Client: The target is a DUF721 domain-containing protein from Bacteroidota: MNEFSRTNEKKISQVFHELLRAYGISRQYDEYRLKSEWENVVGKSIAEQTLSLVIEKEVLFVKLKSPSLRQELAYAKTRLMNALNKSVGKELIREIVFN

The starting antibody Fv, numbered sequentially along each chain, is: VH: EVQLQESGPSLVKPSQTLSLTCSVTGDSITSDIWSWIRKFPGNKLEYMGYIIGRKYAYYHPSLKSRISITRDTSKNQHYLQLSSVTTEDTATYYCANLSLDYWGEGTLVTVSA VL: DIVLTQSPATLSVTPGDSVSLSCRASQSIKQKLHWYQQKSHESPRLLIKYASNRLSGIPSRFSGSGSGTDFTLSINSVETEDFGMYFCQQNSQDLDTFGGGTKLEIK

Modelled complex:
């Protein structure tokens, strides 16, 4: 059922802005979920060594306390990326960068 | 100073399940990341699989129907189970961290009737 | 699967010689190639990470080079303790694979 009329430009603009807002909320929620799944994917020991998780433009930036852990996780970053995306059910990130 | 030690039976009969334990001491950072590798007679190395944390495991496709890698974080231990073994599973089994720079001493497992 | 082909299968040398061991990948693995030494009755020992990064404690006579598909482990002035098996290994995809090994033995 089409609820739009060709003469209601203000209503179309309102719907467009609501779609953009919903998309932004949905994206923020998905990013929150991925960050929340971090401990479940990598385990408690690694999660305790994690200083920050930031997602920007589909890249997950991970800051780790230990240089040796950073090197170990970088070894398997593709595997980690796939596990994280699977945990949220979509391709949310395309790369992981370890700092 | 990370130390890895495999333990388990040295002889297993065909069709049984091979069960090995890897104990980790020293650095607990790797307690959630474990790999298993085996070396066949003739020096062929095979990466069997790994587990990261509790939820993510990857297994060699040829082993996928018979392999399980699990862990107990309270004991700093990892476990390998390989079901329905045959004589072709005779090998030295190693545990290692994910990046393979720390290896256990290895344990020879012979599958023989 | 990424196949790693090591050559030669056996390399017979006299202590003091310099040698090169080859590892060739069936497709590009960039620099995701690592070198291990395994002596008799010992576990594998990581020598070189990411084609050229020698680990702490590994003698400077060991060096690695290459990228893409062609990789080389070089040992300058082989010492008697260097004899044994050498394996390359890659981690560019979900499945790690190993080369068949090169045996370095005394002539």

Consultant: Every structure and outcome here is computed, with effects judged by a model's score for the predicted interface and nothing measured in a lab.

Client: What does heavy-chain Leu98Ile, in CDR-H3, do?

Consultant: The starting design has no reliable pose, so Leu98 has no contacts to describe. The substitution is predicted to improve binding, and this mutant becomes the incumbent. Ile98 rests against the target's Ala76 and Arg79. Branching nearer the backbone may suit that helical surface.

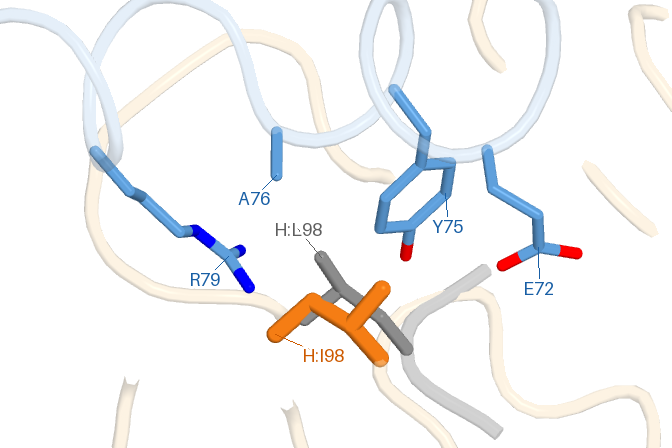
Heavy-chain Leu98Ile near target Glu72, Tyr75, Ala76 and Arg79, with the old side chain gray, the new one orange and target residues blue. Dashes in these pictures mark polar contacts in a single prediction; the discussion ignores those that don't recur across predictions.

Client: What about heavy-chain Tyr56Trp with Ser99Asp?

Consultant: Tyr56, in CDR-H2, lies against target Val41, Ala83, Lys86 and Ser87. Ser99, in CDR-H3, hydrogen-bonds to target Glu72 and touches Tyr75. The pair is expected to hurt badly, and no dependable pose remains. Aspartate could repel Glu72, or tryptophan could be too bulky.

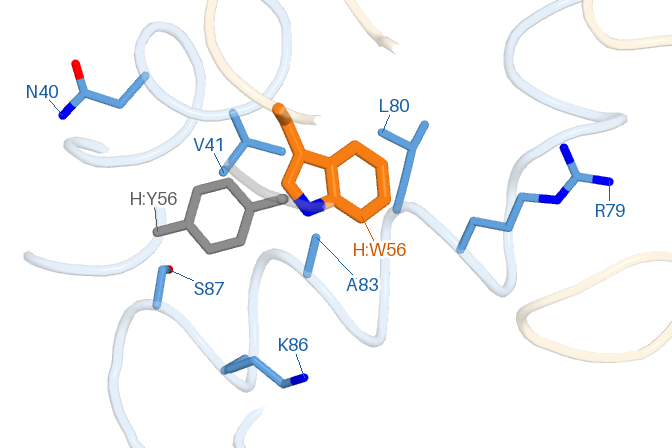
Heavy-chain Tyr56Trp near target Val41, Ala83, Lys86 and Ser87.

Client: And heavy-chain Tyr56Gln alone?

Consultant: It replaces the same ring lying on target Val41, Ala83, Lys86 and Ser87. The mutant is far inferior by the score and cannot be placed with confidence. A flexible, polar glutamine probably covers that patch less well than tyrosine does.

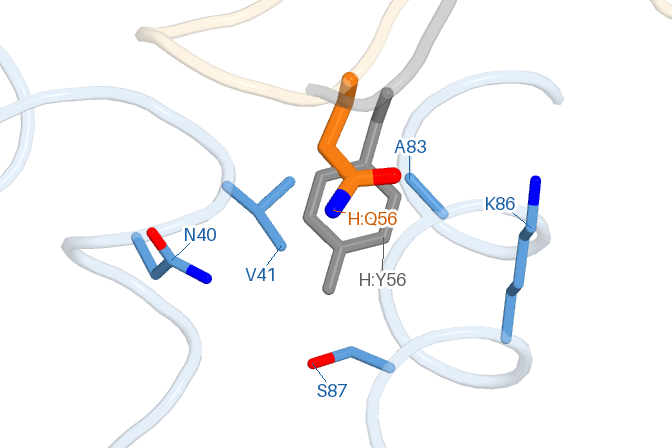
Heavy-chain Tyr56Gln beside target Val41, Ala83, Lys86 and Ser87.

Client: How do heavy-chain Ser31Asn and Leu100Ile fare with light-chain Tyr50Leu?

Consultant: Ser31, in CDR-H1, hydrogen-bonds to target Ser45, while Leu100 and Tyr50 only graze target Tyr75. Together they are predicted to impair binding severely, leaving the pose uncertain. Losing the serine's bond could matter, but no single substitution can be blamed.

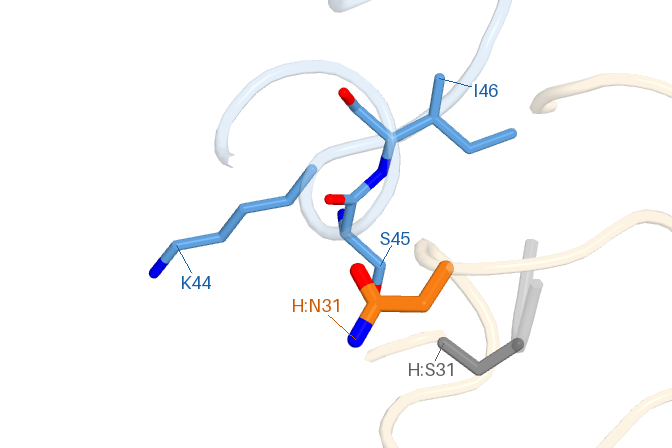
Heavy-chain Ser31Asn, overlaid on the earlier pose, near target Lys44, Ser45 and Ile46.

Client: What of heavy-chain Arg54Asn with Tyr56Thr?

Consultant: Arg54, in CDR-H2, just brushes target Asn40, and Tyr56 covers the patch around Ala83. By the score this mutant is much inferior, with no trustworthy pose. Given the glutamine result, losing the ring is the likelier cause.

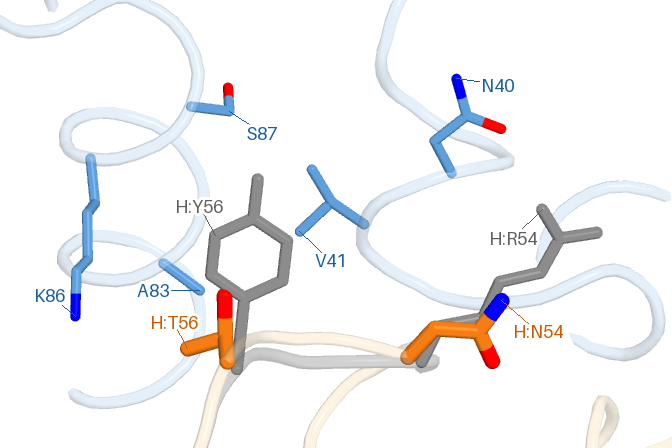
Heavy-chain Tyr56Thr and Arg54Asn, overlaid on the earlier pose, near target Asn40, Val41, Ala83 and Lys86.

Client: Suppose we take heavy-chain Asp32Glu and Ile52Phe.

Consultant: Asp32, in CDR-H1, touches target Gly43 and hydrogen-bonds to Ser45 and the backbone of Lys44 and Ser45. Ile52, in CDR-H2, leans on target Arg79. These are expected to help, and both join the incumbent. Glu32 keeps the backbone bonds but now only packs against the Ser45 side chain, while Phe52 reaches target Val41 and Leu80 as well as Arg79. Heavy-chain Tyr56 gains contact with Asn40, and Ser31 loses its bond to Ser45. The ring plausibly fills a hydrophobic space between helices, though the credit is shared.

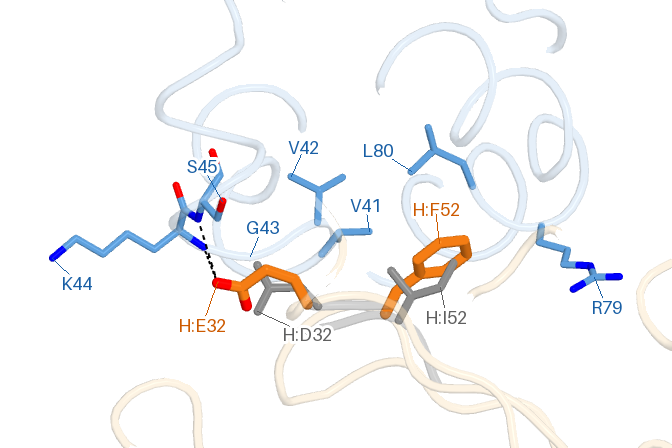
Heavy-chain Asp32Glu and Ile52Phe among target Val41, Gly43, Lys44, Ser45, Arg79 and Leu80.

Client: How about heavy-chain Arg54Asn with light-chain Asn91Ser and Ser92Leu?

Consultant: Arg54 now shares a backbone hydrogen bond with target Asn40. In CDR-L3, Asn91 touches target Tyr75 and bonds to its backbone, while Ser92 has no lasting contact. The combination is predicted to impair binding greatly, and no firm pose emerges. The contacts do not reveal which substitution is responsible.

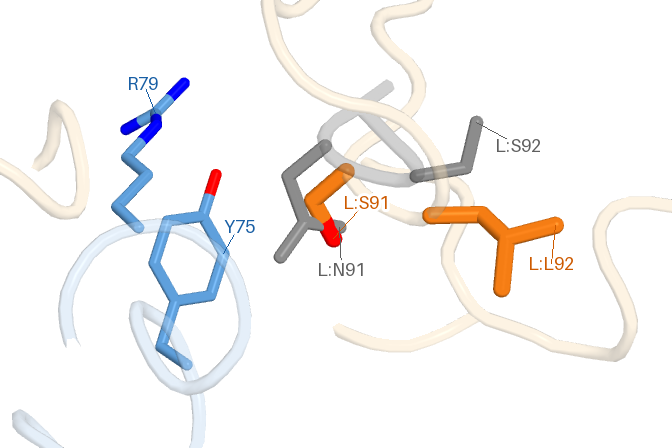
Light-chain Asn91Ser and Ser92Leu near target Tyr75 and Arg79.

Client: What does heavy-chain Ser99Tyr do by itself?

Consultant: Ser99 hydrogen-bonds to target Glu72 and sits against Tyr75. Tyrosine is expected to hurt a great deal, and the pose becomes unreliable. Taken with the aspartate mutant, this suggests the spot suits a small, uncharged residue.

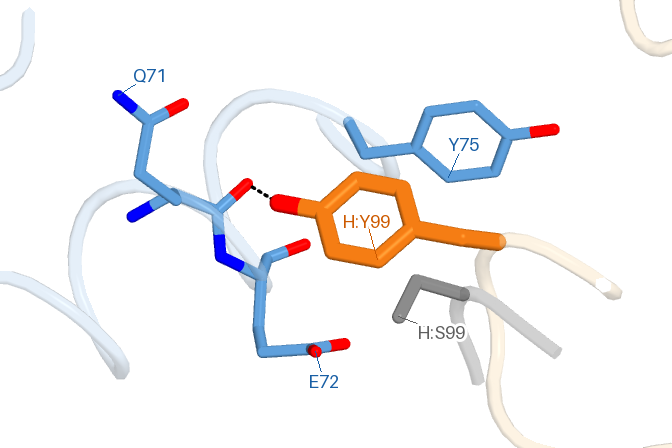
Heavy-chain Ser99Tyr beside target Gln71, Glu72 and Tyr75.

Client: And heavy-chain Glu32Asp with Gly53Ala?

Consultant: Glu32 lies on target Gly43 and Ser45 and bonds to the backbone of Lys44 and Ser45. Gly53, in CDR-H2, makes a backbone hydrogen bond with target Val41. The score rates the mutant far inferior, and its placement is uncertain. Aspartate served alongside Ile52, so its shorter reach may matter only in this setting, or the added methyl may interfere.

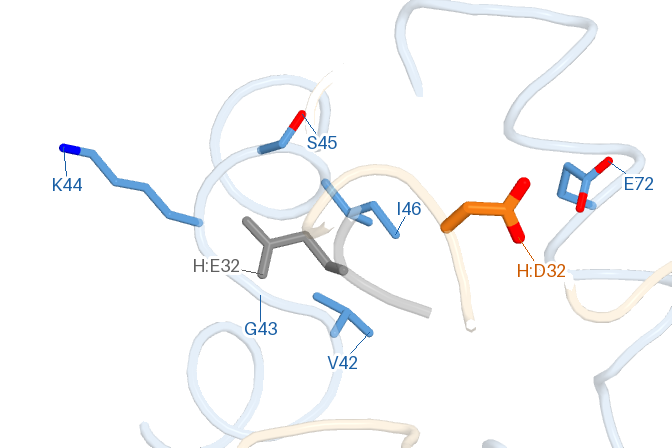
Heavy-chain Glu32Asp, overlaid on the earlier pose, near target Gly43, Lys44 and Ser45.

Client: What happens with heavy-chain Gly53Ala and Arg54Asn plus light-chain Asn91Ser?

Consultant: Gly53 and Arg54 bond backbone to backbone with target Val41 and Asn40 respectively, and Asn91 touches and bonds to target Tyr75. This set is predicted to improve binding and gives the new incumbent. Both heavy-chain backbone bonds survive, Ala53 adds packing on Val42, and Asn54 settles against Asn40 and Val41. Ser91 touches Tyr75 without the bond.

Elsewhere in the heavy chain, Ser31 bonds to target Glu72, Phe52 reaches Ala83, and Tyr56 gains Lys86 but leaves Asn40. Ile29 and Thr30 lose contact with target Leu69 and Glu72. A snugger CDR-H2 may explain the gain. All three substitutions appeared in inferior mutants, so their companions there, such as light-chain Leu92 or heavy-chain Asp32, become suspects, unless the three need one another.

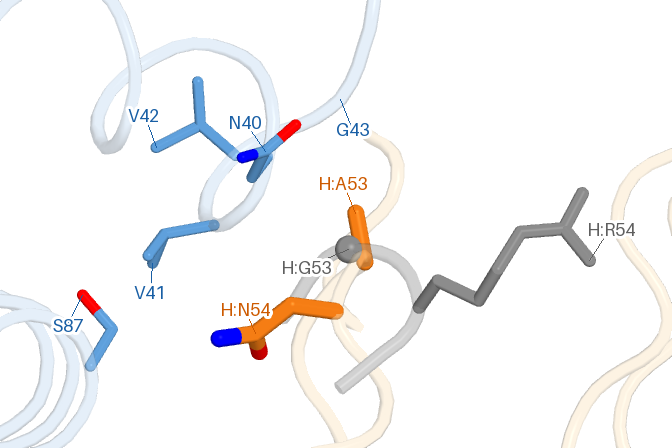
Heavy-chain Gly53Ala and Arg54Asn against target Asn40, Val41 and Val42.

Client: What about heavy-chain Phe52Leu with Ala53Gly?

Consultant: Phe52 contacts target Val41, Arg79, Leu80 and Ala83, while Ala53 bonds to Val41 and touches Val42. The pair is expected to hurt, so the incumbent stays. Leu52 reaches only Val41 and Val42, Gly53 makes only glancing contact, and Asn54 loses its hold on Asn40. Heavy-chain Glu32 shifts from target Gly43 to Ser45, Ile46 and Glu72. The smaller residues seem to loosen the bridge between the helices.

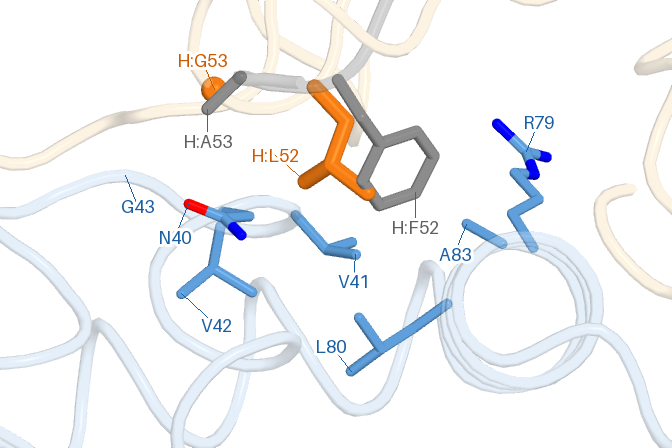
Heavy-chain Phe52Leu and Ala53Gly near target Val41, Val42, Arg79, Leu80 and Ala83.

Client: How do heavy-chain Asn97Ser and light-chain Asp96Glu fare?

Consultant: Asn97, in CDR-H3, only skims target Glu72. Asp96, in CDR-L3, hydrogen-bonds to target Tyr75 and forms a salt bridge with Arg79. Binding is predicted to be heavily impaired, with no convincing pose. Glutamate keeps the charge, but its extra length may misalign those bonds. Ser97 could also contribute.

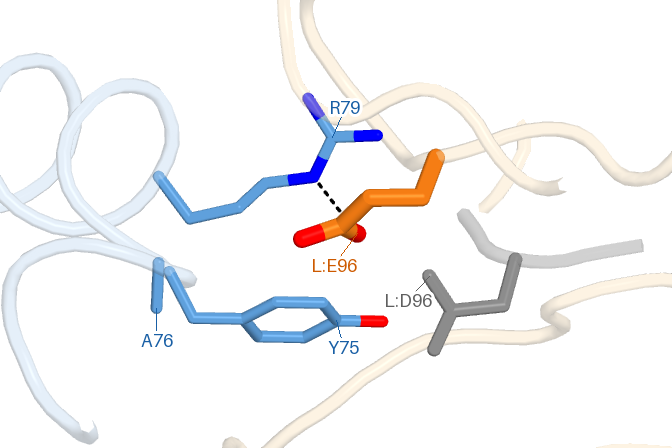
Light-chain Asp96Glu beside target Tyr75, Ala76 and Arg79.

Client: And heavy-chain Phe52Leu with light-chain Tyr50Leu?

Consultant: Phe52 spans target Val41, Arg79, Leu80 and Ala83, whereas Tyr50, in CDR-L2, lightly touches Ala74 and Tyr75. This mutant is greatly inferior by the score and has no settled pose. Leu52 probably underfills its space again. Tyr50Leu has also appeared in an inferior mutant before, so that ring may matter more than its contacts suggest.

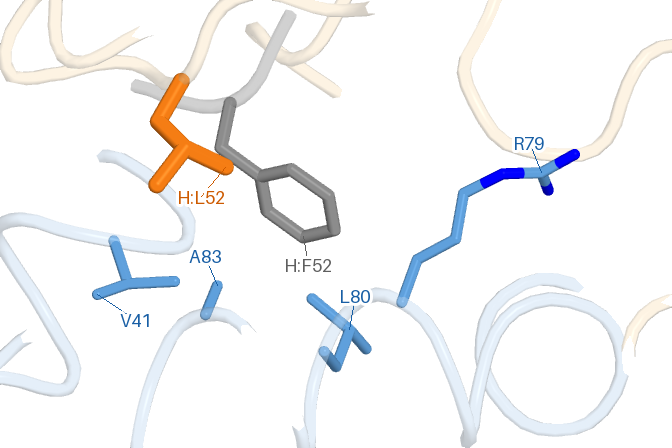
Heavy-chain Phe52Leu among target Val41, Arg79, Leu80 and Ala83.

Client: What of heavy-chain Tyr50Asp with light-chain Asp94Tyr?

Consultant: Both old residues meet target Arg79: Tyr50, in CDR-H2, packs against it, and Asp94, in CDR-L3, hydrogen-bonds through its backbone. The swap is expected to hurt severely, and confidence in the pose is lost. Arg79 may need its ring and acid neighbors where they are, though neither substitution is isolated.

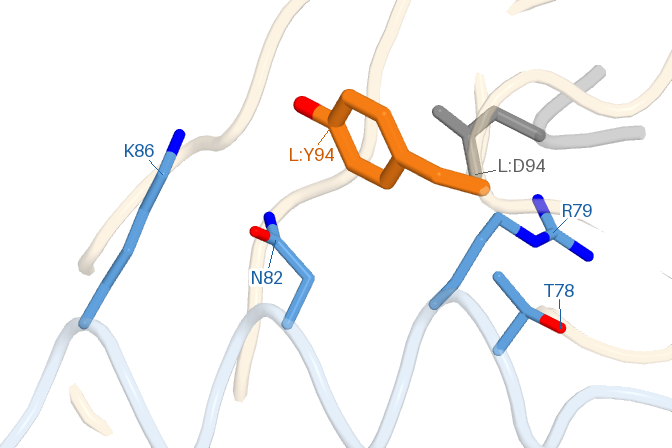
Light-chain Asp94Tyr near target Thr78, Arg79, Asn82 and Lys86.

Client: Suppose we take heavy-chain Ser31Asn and Glu32Ile.

Consultant: Ser31 hydrogen-bonds to target Glu72, and Glu32 rests on Gly43. The predicted result is sharply impaired binding. Asn31 has no stable contact, and Ile32 lies on target Ile46. Heavy-chain Ala53 loses its bond to Val41, and light-chain Gln93 its bond to Arg79. Heavy-chain Ile29 and Thr30 regain Leu69 and Glu72, and Ser99 trades packing on Glu72 for a hydrogen bond. The altered CDR-H1 may pull other loops off their anchors.

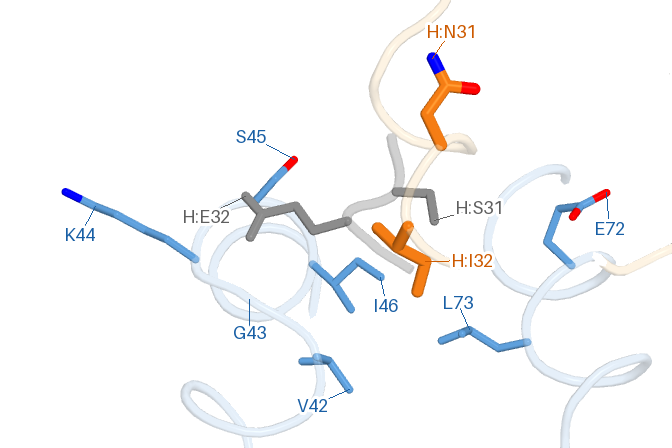
Heavy-chain Glu32Ile and Ser31Asn near target Gly43, Ser45, Ile46 and Glu72.

Client: What about heavy-chain Ser31Gly with light-chain Gln93Gly?

Consultant: Ser31 bonds to target Glu72, and the backbone of Gln93, in CDR-L3, bonds to Arg79. The mutant is superior by the score and takes over as the incumbent. Gly31 bonds to Glu72 through its backbone, while Gly93 only brushes Arg79. Glycine may let the loops settle more easily, but the contacts do not clearly explain the gain.

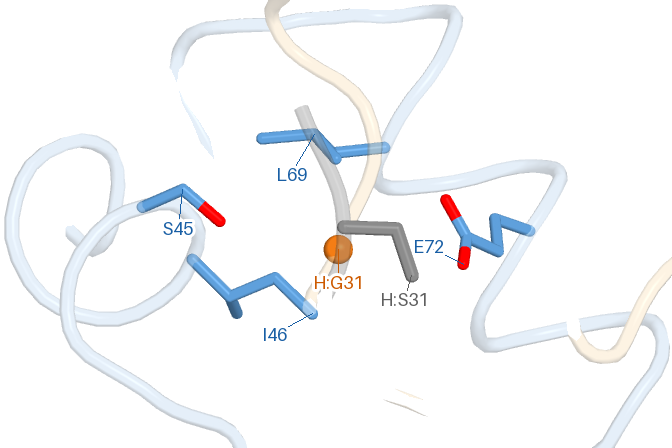
Heavy-chain Ser31Gly near target Ser45, Ile46, Leu69 and Glu72.

Client: And heavy-chain Tyr56Glu?

Consultant: Tyr56 lies against target Ala83 and Lys86. Glutamate is expected to hurt greatly, so the incumbent stands. The pose shifts, and Glu56 hydrogen-bonds to target Asn82 instead. Even near a lysine, a negative charge appears to be a poor replacement for the ring's packing.

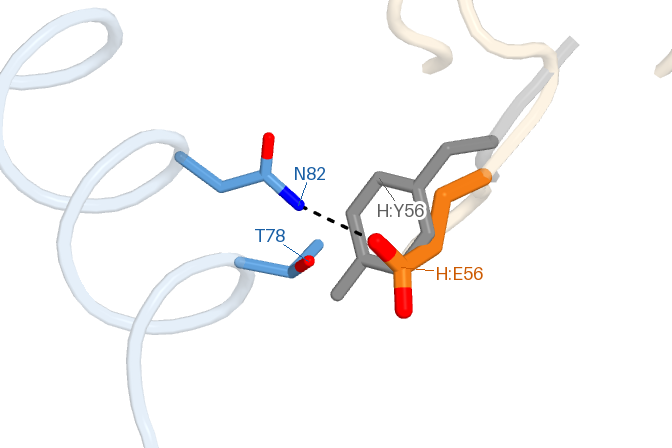
Heavy-chain Tyr56Glu near target Thr78 and Asn82, with the old binder overlaid on the new pose.

Client: Which design is best overall?

Consultant: The incumbent, with heavy-chain Ser31Gly, Asp32Glu, Ile52Phe, Gly53Ala, Arg54Asn and Leu98Ile, and light-chain Asn91Ser and Gln93Gly. It is far superior to the start by the score and has a confidently predicted interface: VH: EVQLQESGPSLVKPSQTLSLTCSVTGDSITGEIWSWIRKFPGNKLEYMGYIFANKYAYYHPSLKSRISITRDTSKNQHYLQLSSVTTEDTATYYCANISLDYWGEGTLVTVSA VL: DIVLTQSPATLSVTPGDSVSLSCRASQSIKQKLHWYQQKSHESPRLLIKYASNRLSGIPSRFSGSGSGTDFTLSINSVETEDFGMYFCQQSSGDLDTFGGGTKLEIK

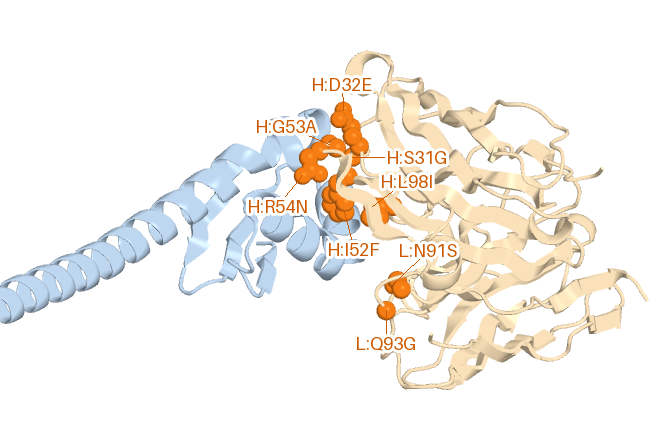
The whole final complex, with the target pale blue, the binder pale orange and side chains that differ from the start as orange spheres.

Client: So what does this target want from a binder?

Consultant: The predictions favor packing across its helices, supported by backbone hydrogen bonds. In the heavy chain, that means phenylalanine at 52 against target Val41, Arg79, Leu80 and Ala83, tyrosine at 56 on Ala83 and Lys86, and compact Ala53 and Asn54 along Asn40 to Val42. Around target Glu72 they favor heavy-chain Gly31, hydrophobic Ile98 and small Ser99, with Glu32 over by Gly43.

Target Tyr75 and Arg79 form the other anchor. Light-chain Asp96 engages both, His34, Gln89 and Ser91 surround Tyr75, and heavy-chain Tyr50 and the light-chain Asp94 backbone hold Arg79.

The clearest things to avoid are glutamine or glutamate at heavy-chain 56 and a bulky ring at 99. With less certainty, since these came in combinations, the predictions also disfavor asparagine at heavy-chain 31, leucine at 52, an acid at 99, lengthening light-chain Asp96 and replacing either chain's Tyr50.